The target is a CdiI immunity protein domain-containing protein from Micromonosporaceae. Its site is a mostly helical surface with adjoining loops, mixing hydrophobic side chains with arginines and a few acidic residues.

Target sequence: MTDIGSSGLPESLRARIAERSALSPIDKVRALLHGYVHDADSFDEVREELRDTAETSTLFLEQYLVALETILSEPQPEGTLLRLVAGDGNRGLDDPTDASAAAYLRRLLETLRSVIASAKG

Starting nanobody (VHH): QVQLQESGGGLVQAGGSLRLSCAASGRTFYIEFMGWFRQAPGKEREFVATVNLKDGSIVYADFVKGRFTLSRDNAKNMVYLQMNSLKPEDTAVYYCGAFEFSDDSSVPIPRLYWGQGTQVTVSS

Computed backbone of the complex, before any changes:
Amino acid sequence: MTDIGSSGLPESLRARIAERSALSPIDKVRALLHGYVHDADSFDEVREELRDTAETSTLFLEQYLVALETILSEPQPEGTLLRLVAGDGNRGLDDPTDASAAAYLRRLLETLRSVIASAKG
Amino acid sequence: QVQLQESGGGLVQAGGSLRLSCAASGRTFYIEFMGWFRQAPGKEREFVATVNLKDGSIVYADFVKGRFTLSRDNAKNMVYLQMNSLKPEDTAVYYCGAFEFSDDSSVPIPRLYWGQGTQVTVSS
């Protein structure tokens, strides 16, 4: 973490950061998909926007990385992953299944790992 | 989509003054806080002063002790830091920060923006 030091941030700013950090893993993944994927024209655009964000701050990207890891490592009700990618991500999948949605989310996960690692290198 | 540009740094003798400026441009509607932070070599970036843009309240770090004054020009999306009674321990790169937090679905991820920084060096 290189963006904000541990010295006292003002209480109202800390409260806003804490509020957004307390979202559930599923809601964090929804936020990621809405922010970077929903309106993107290509995956290259997704990668570039994530890279741009990581260059200014990795604070929330690191949290979204953990949220993706959590969602992908735990069983989800049938259709959950498909609804995330097709709905919140606005991605038409050739094979509309949870397996295809999981593959998309793993690609996003690896991209997020890469841009965070590069920003910290 | 927010760019921050700092200016006003430099070399000054202890006891002197500097005025830092930060201009925010781009999509600034969702910025909720702006402020100044500083970083000395080998140290973490630390809070100096922030203004809450929704209510106008200003908070200073304890070490400021009335020596620095944050002000703003809302019409131009500018914040300023008037630094008086400078000490050698104030030597650092000073960064303007802008903090975007919105529950509006059109800006779903909070973002933290930093400028490139401006060097302040206070000689004894």

Numbering runs sequentially along each chain, and every mutation is in the binder. All structures and binding outcomes here are computed, and none has been tested at the bench.

The first mutant is Phe33Tyr, in CDR1, where phenylalanine rests against target Ser12, Leu13 and Arg16. My read on the prediction: probably no real difference in affinity. Tyrosine hydrogen-bonds to Ser12 but gives up Arg16, perhaps an even trade. The starting design remains the running best.

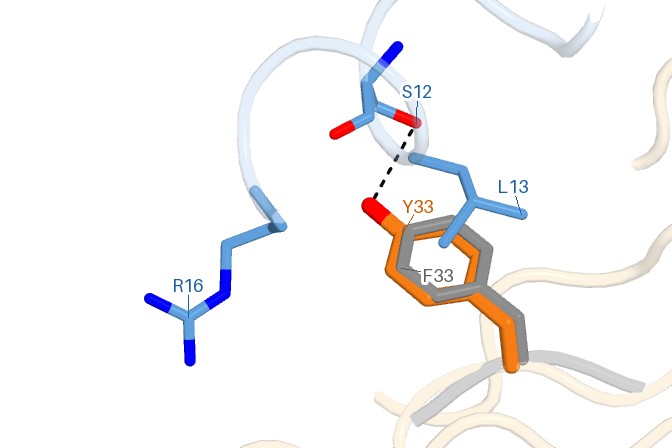
Phe33Tyr, with the old side chain in gray, the new one in orange, and target Ser12, Leu13 and Arg16 in blue. These views use one predicted model apiece and draw its polar contacts as dashes; the text goes by what most predictions agree on, which may be fewer bonds.

Pro110Asp replaces a CDR3 proline lying against target Arg20 and Phe60. The binder with Pro110Asp is predicted to outbind the running best. Aspartate keeps both neighbors, forms a salt bridge with Arg20 and hydrogen-bonds through its backbone to target Tyr64. Nearby, binder Ser105 and Pro108 reach target Arg30, while binder Ile109 leaves target Ala31 and Tyr36. The likely benefit is a charge complementary to Arg20, plus a backbone NH that proline lacks. Asp110 is carried forward.

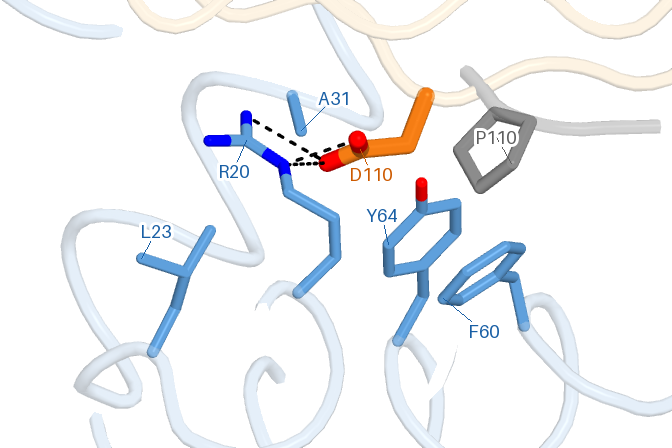
Pro110Asp among target Arg20, Phe60 and Tyr64.

Ser106Asp changes a CDR3 serine that only grazes target Arg30 and His34. Introduced into the running best, it produces essentially no net change in predicted binding. Asp106 gains a backbone hydrogen bond to His34 but no salt bridge, so its charge may go unused. The mutation is set aside.

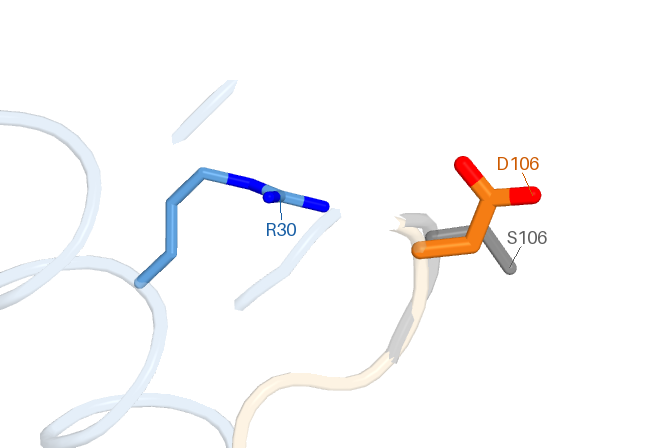
Ser106Asp beside target Arg30.

Phe33Glu/Thr50Ala/Phe101Trp spans all three CDRs. Phe33 touches target Ser12, Leu13 and Arg16; Thr50 touches target Pro10; and Phe101 nests among target Leu13, Arg16, Ile17, Arg20 and Phe60. Here's my read: probably a large loss in modeled affinity. Glu33 hardly reaches Leu13, Ala50 makes no lasting contact, and Trp101 retains only the arginines. Binder Asp103 also loses its salt bridge to target Arg20. Lost hydrophobic packing is a plausible cause, though no single mutation can be blamed.

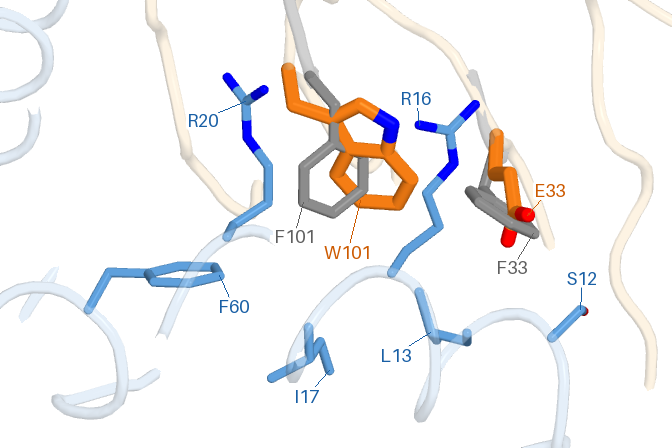
Phe101Trp and Phe33Glu with target Leu13, Arg16, Ile17, Arg20 and Phe60.

Phe99Tyr/Ser106Asp/Leu112Pro stays within CDR3, where Phe99 contacts target Leu13, Ser106 brushes target Arg30 and His34, and Leu112 meets target Phe60. This binder is expected to outbind the running best. Tyr99 adds target Leu9, the Asp106 backbone hydrogen-bonds to Arg30 and His34, and Pro112 sits on target Thr53 instead of Phe60. Proline may help hold the loop in shape. Since Ser106Asp alone is neutral, the gain probably needs at least one of its companions. All three are kept.

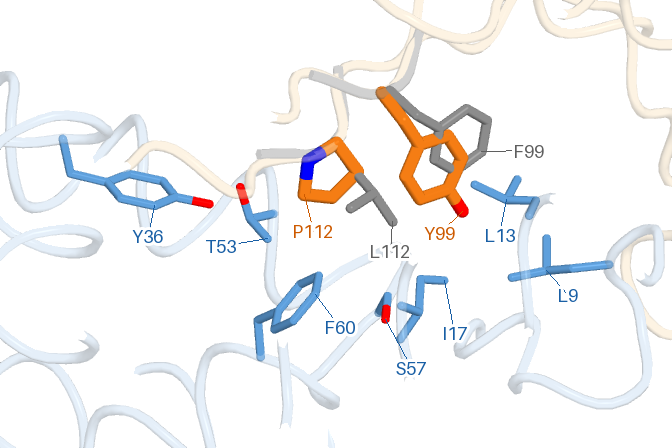
Leu112Pro and Phe99Tyr with target Leu9, Leu13, Thr53 and Phe60.

Phe33Ile/Val107Thr alters the CDR1 ring against target Ser12, Leu13 and Arg16, and a CDR3 valine against target His34. Introduced into the running best, the pair produces a gain in computed binding. Ile33 touches only Leu13, and Thr107 stays on His34. The binder's framework Phe47 gains packing against target Gly8 and Leu9, with a backbone-to-backbone hydrogen bond to Gly8. A more compact hydrophobic residue at 33 may let the framework settle closer, but neither mutation is tested alone. Both are carried forward.

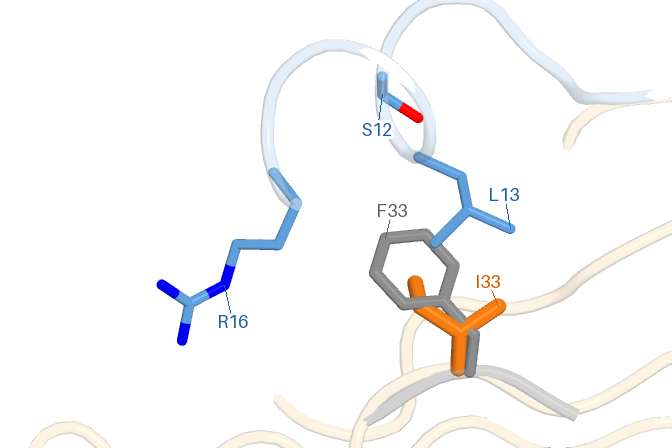
Phe33Ile facing target Ser12, Leu13 and Arg16.

Arg111Leu replaces a CDR3 arginine that hydrogen-bonds to the backbone of target Gly35, lies along target Tyr36 and Glu49, and pairs with the charge of Glu49. My read: probably a large loss in predicted affinity. The mutant cannot be placed reliably on the target. Leucine can supply neither the salt bridge nor a side-chain hydrogen bond, which suggests that arginine anchors the loop.

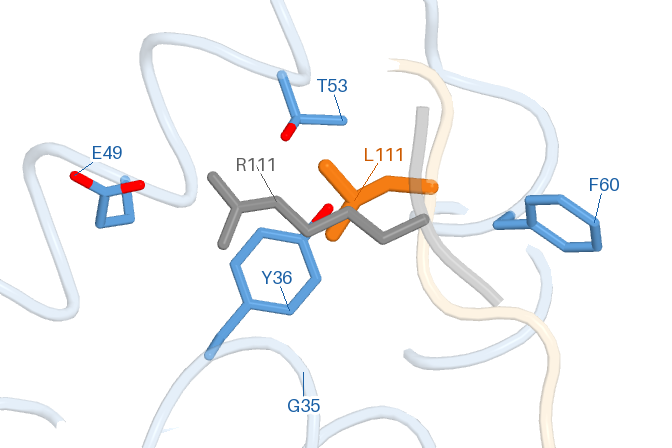
Arg111Leu laid onto the earlier design's pose, near target Gly35, Tyr36 and Glu49.

In Arg27Ser/Thr107Arg/Asp110Asn, the original CDR1 arginine pairs with target Asp39, Thr107 touches target His34, and Asp110 engages target Arg20, Phe60 and Tyr64. This binder is predicted to underperform the running best. Ser27 lets go of Asp39, and Arg107 takes over that salt bridge. Asn110 keeps its neighbors but offers Arg20 a hydrogen bond in place of a charge pair, and binder Phe101 slips off target Ile17. The missing charge at 110 may contribute, consistent with Pro110Asp.

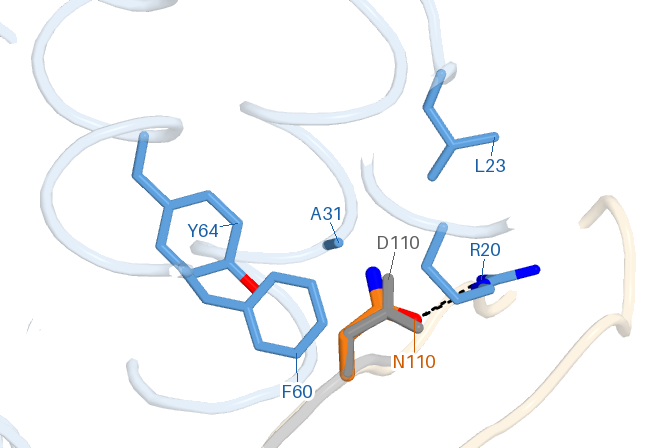
Asp110Asn with target Arg20, Phe60 and Tyr64.

Tyr99Phe/Pro108Arg changes a tyrosine now touching only target Leu13 and a CDR3 proline against target Arg30, Ala31 and His34. In the running best, it produces a large loss in modeled binding. Phe99 still meets Leu13. Arg108 forms a salt bridge with target Asp27 but lies close to target Arg20 and Arg30, and binder Asp106 loses its backbone hydrogen bonds. Charge repulsion plausibly outweighs the new pairing.

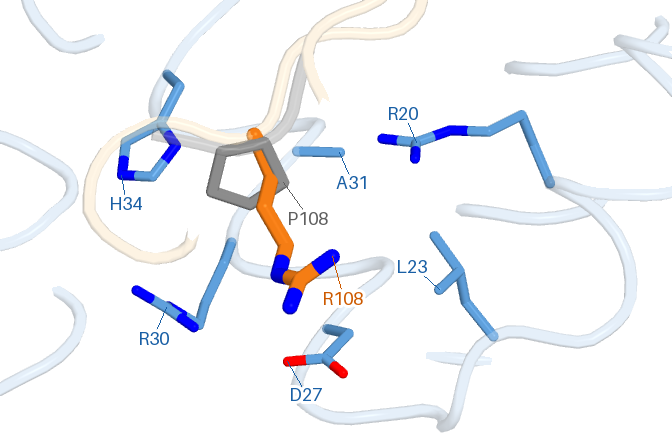
Pro108Arg among target Arg20, Asp27, Arg30, Ala31 and His34.

Ile33Phe/Tyr99Phe restores the starting residues at two positions that contact target Leu13. Here's my read: probably a loss in computed affinity. Phe33 regains target Ser12 and Arg16, and Phe99 keeps Leu13, but binder Phe47 loses its packing against target Gly8 and Leu9. This fits the idea that bulk at 33 holds the framework away, although the missing hydroxyl at 99 could also matter.

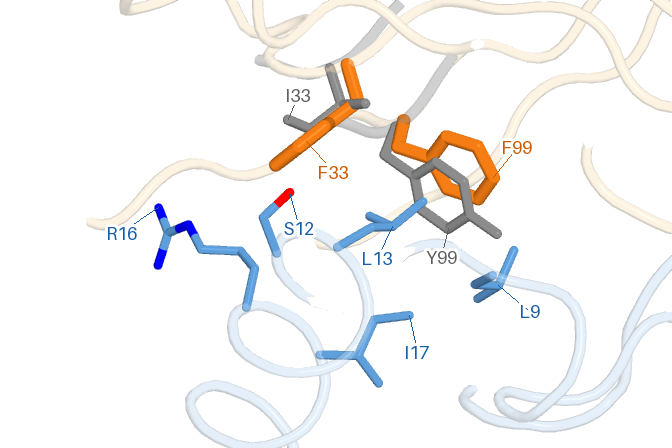
Ile33Phe and Tyr99Phe with target Leu9, Ser12, Leu13 and Arg16.

Tyr99Phe/Phe101Tyr/Ser102Lys involves Tyr99 on target Leu13, Phe101 in its pocket, and Ser102, whose backbone hydrogen-bonds to target Arg20. This binder is expected to underperform the running best by a wide margin. No dependable bound structure emerges, so contacts cannot explain the result. A hydroxyl in a hydrophobic pocket and a lysine near arginines are both possible liabilities.

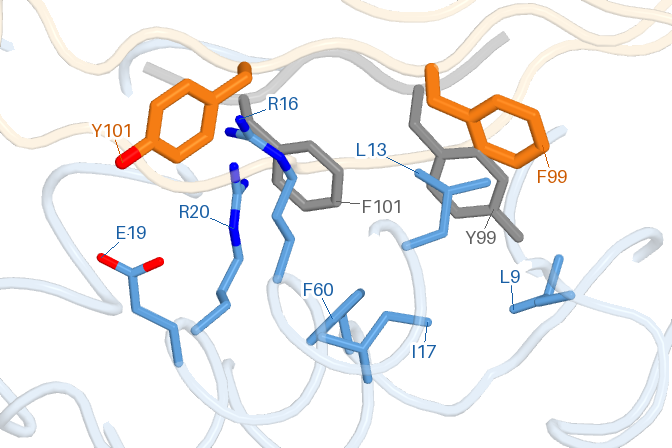
Phe101Tyr and Tyr99Phe with target Leu13, Arg16, Ile17, Arg20 and Phe60.

Phe101Leu/Asp110Glu changes two CDR3 residues that both touch target Arg20 and Phe60. Introduced into the running best, it produces a steep drop in predicted binding, and the binder's placement is uncertain. Hydrophobicity and charge are conserved, so shape or reach probably matters at one or both positions.

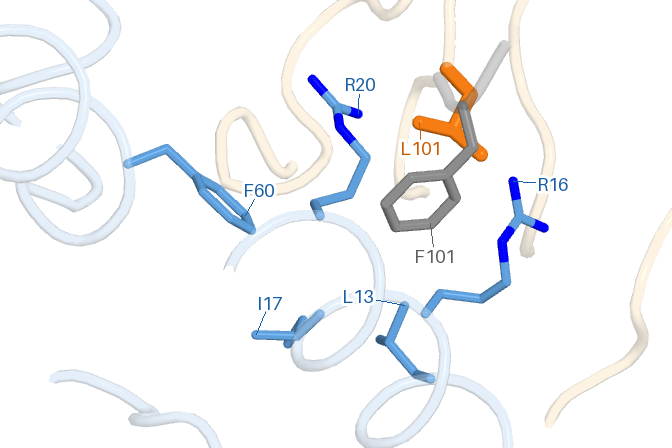
Phe101Leu with target Leu13, Arg16, Ile17, Arg20 and Phe60.

Phe101Leu/Asp106Asn combines the same pocket mutation with a change to the aspartate whose backbone bonds to target Arg30 and His34. My read of the model: probably a large loss in affinity. Leu101 reaches only target Arg16, and Asn106 keeps only the Arg30 bond. Leucine seems too small to span the pocket, though Asp106Asn may share the cost.

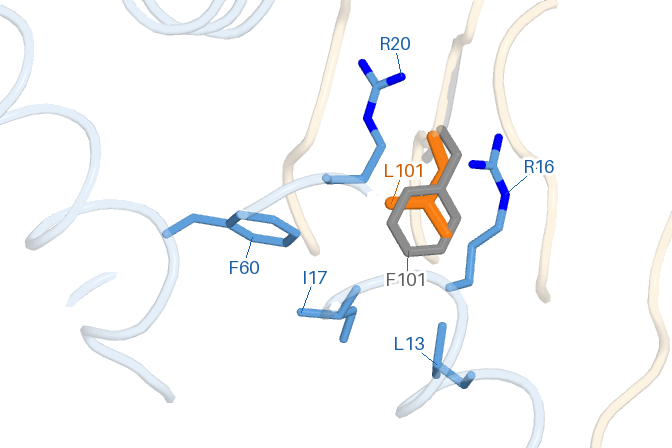
Phe101Leu beside target Leu13, Arg16, Ile17, Arg20 and Phe60.

Phe101Pro/Asp106Met/Asp110Phe replaces the pocket ring, the aspartate beside target Arg30 and His34, and the aspartate paired with target Arg20. This binder is predicted to fall far short of the running best. There is no trustworthy pose to inspect, but removing the ring and two negative charges from a loop facing arginines is a likely cause.

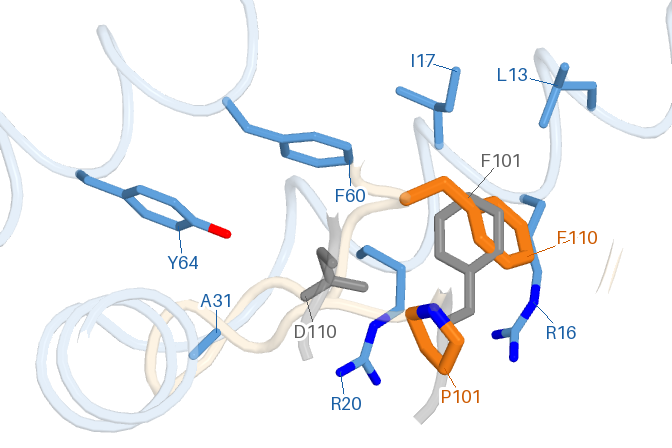
Phe101Pro and Asp110Phe laid onto the earlier design's pose, with target Leu13, Arg20, Phe60 and Tyr64.

Arg27His/Ser102Lys/Asp106Tyr alters the partner of target Asp39, along with residues whose backbones bond to target Arg20, Arg30 and His34. Added to the running best, it produces a large loss in computed binding. The bound geometry is unresolved. I suspect a weakened Asp39 pairing and a CDR3 made too positive for this surface.

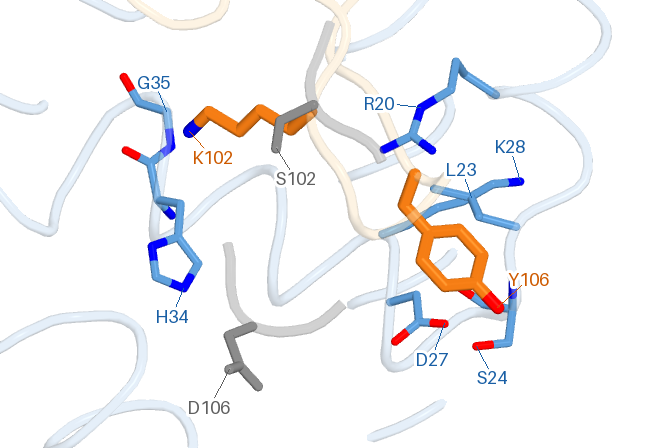
Asp106Tyr and Ser102Lys laid onto the earlier design's pose, near target Arg20, Asp27, Lys28 and His34.

Ser102Tyr/Ile109Asn changes the serine at target Arg20 and a CDR3 isoleucine against target His34. Here's my read: probably a large loss in predicted affinity. The modeled complex is too uncertain to show why. Added bulk at 102 or lost hydrophobicity at 109 could disturb the loop.

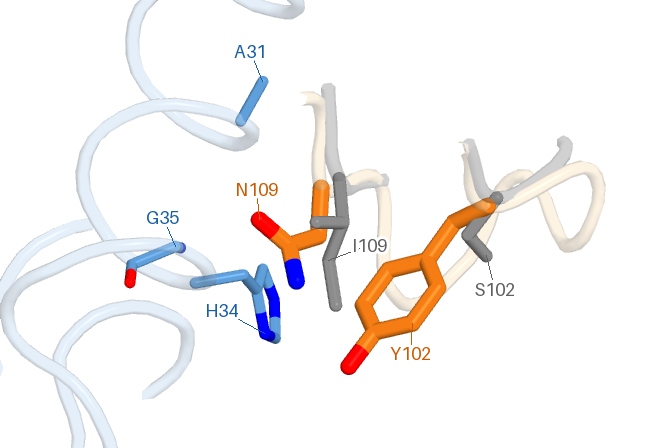
Ile109Asn and Ser102Tyr with target Ala31, His34 and Gly35.

Ile33Val/Ile109Val takes one carbon from each of the isoleucines touching target Leu13 and His34. This binder is expected to underperform the running best. Both valines keep those partners, and binder Tyr99 gains target Phe60, but binder Asp106 loses its His34 hydrogen bond and binder Arg111 loses packing against target Glu49. The shorter side chains may let CDR3 shift.

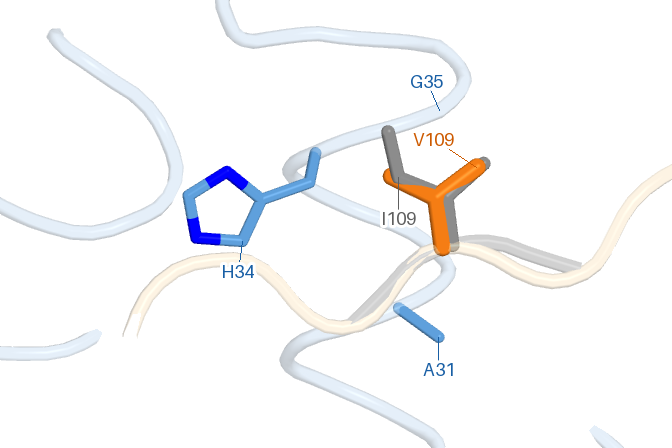
Ile109Val beside target Ala31, His34 and Gly35.

The best design overall carries Phe33Ile/Phe99Tyr/Ser106Asp/Val107Thr/Pro110Asp/Leu112Pro. It is predicted to bind far better than the start, with a confidently modeled interface.

Final sequence: QVQLQESGGGLVQAGGSLRLSCAASGRTFYIEIMGWFRQAPGKEREFVATVNLKDGSIVYADFVKGRFTLSRDNAKNMVYLQMNSLKPEDTAVYYCGAYEFSDDSDTPIDRPYWGQGTQVTVSS

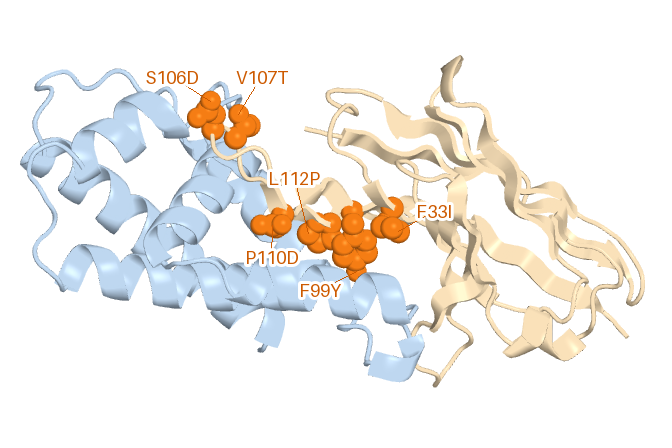
The final complex, with the target in pale blue, the binder in pale orange, and side chains that differ from the start as orange spheres.

The predictions favor a binder whose CDR3 carries most of the interface. Single mutations give the clearest support to Asp110, facing target Arg20, and Arg111, facing target Glu49. Combined mutations point to phenylalanine at 101, spanning target Leu13, Ile17, Phe60 and the neighboring arginines. Around these, the favored loop pairs Asp103 with target Arg16 and Arg20, and presents the backbones of Ser102, Ser105 and Asp106 along target Arg20, Arg30 and His34.

On the hydrophobic side, the models prefer binder Ile33 and Tyr99 against target Leu13, binder Phe47 on the target's Gly8 to Pro10 loop, binder Ile109 at target His34, and binder Pro112 at target Thr53, though none is tested alone. They argue against positive charge at binder positions 102 and 108, replacing the ring at 101, neutralizing 110 or 111, and shortening the isoleucines at 33 and 109 or making them polar.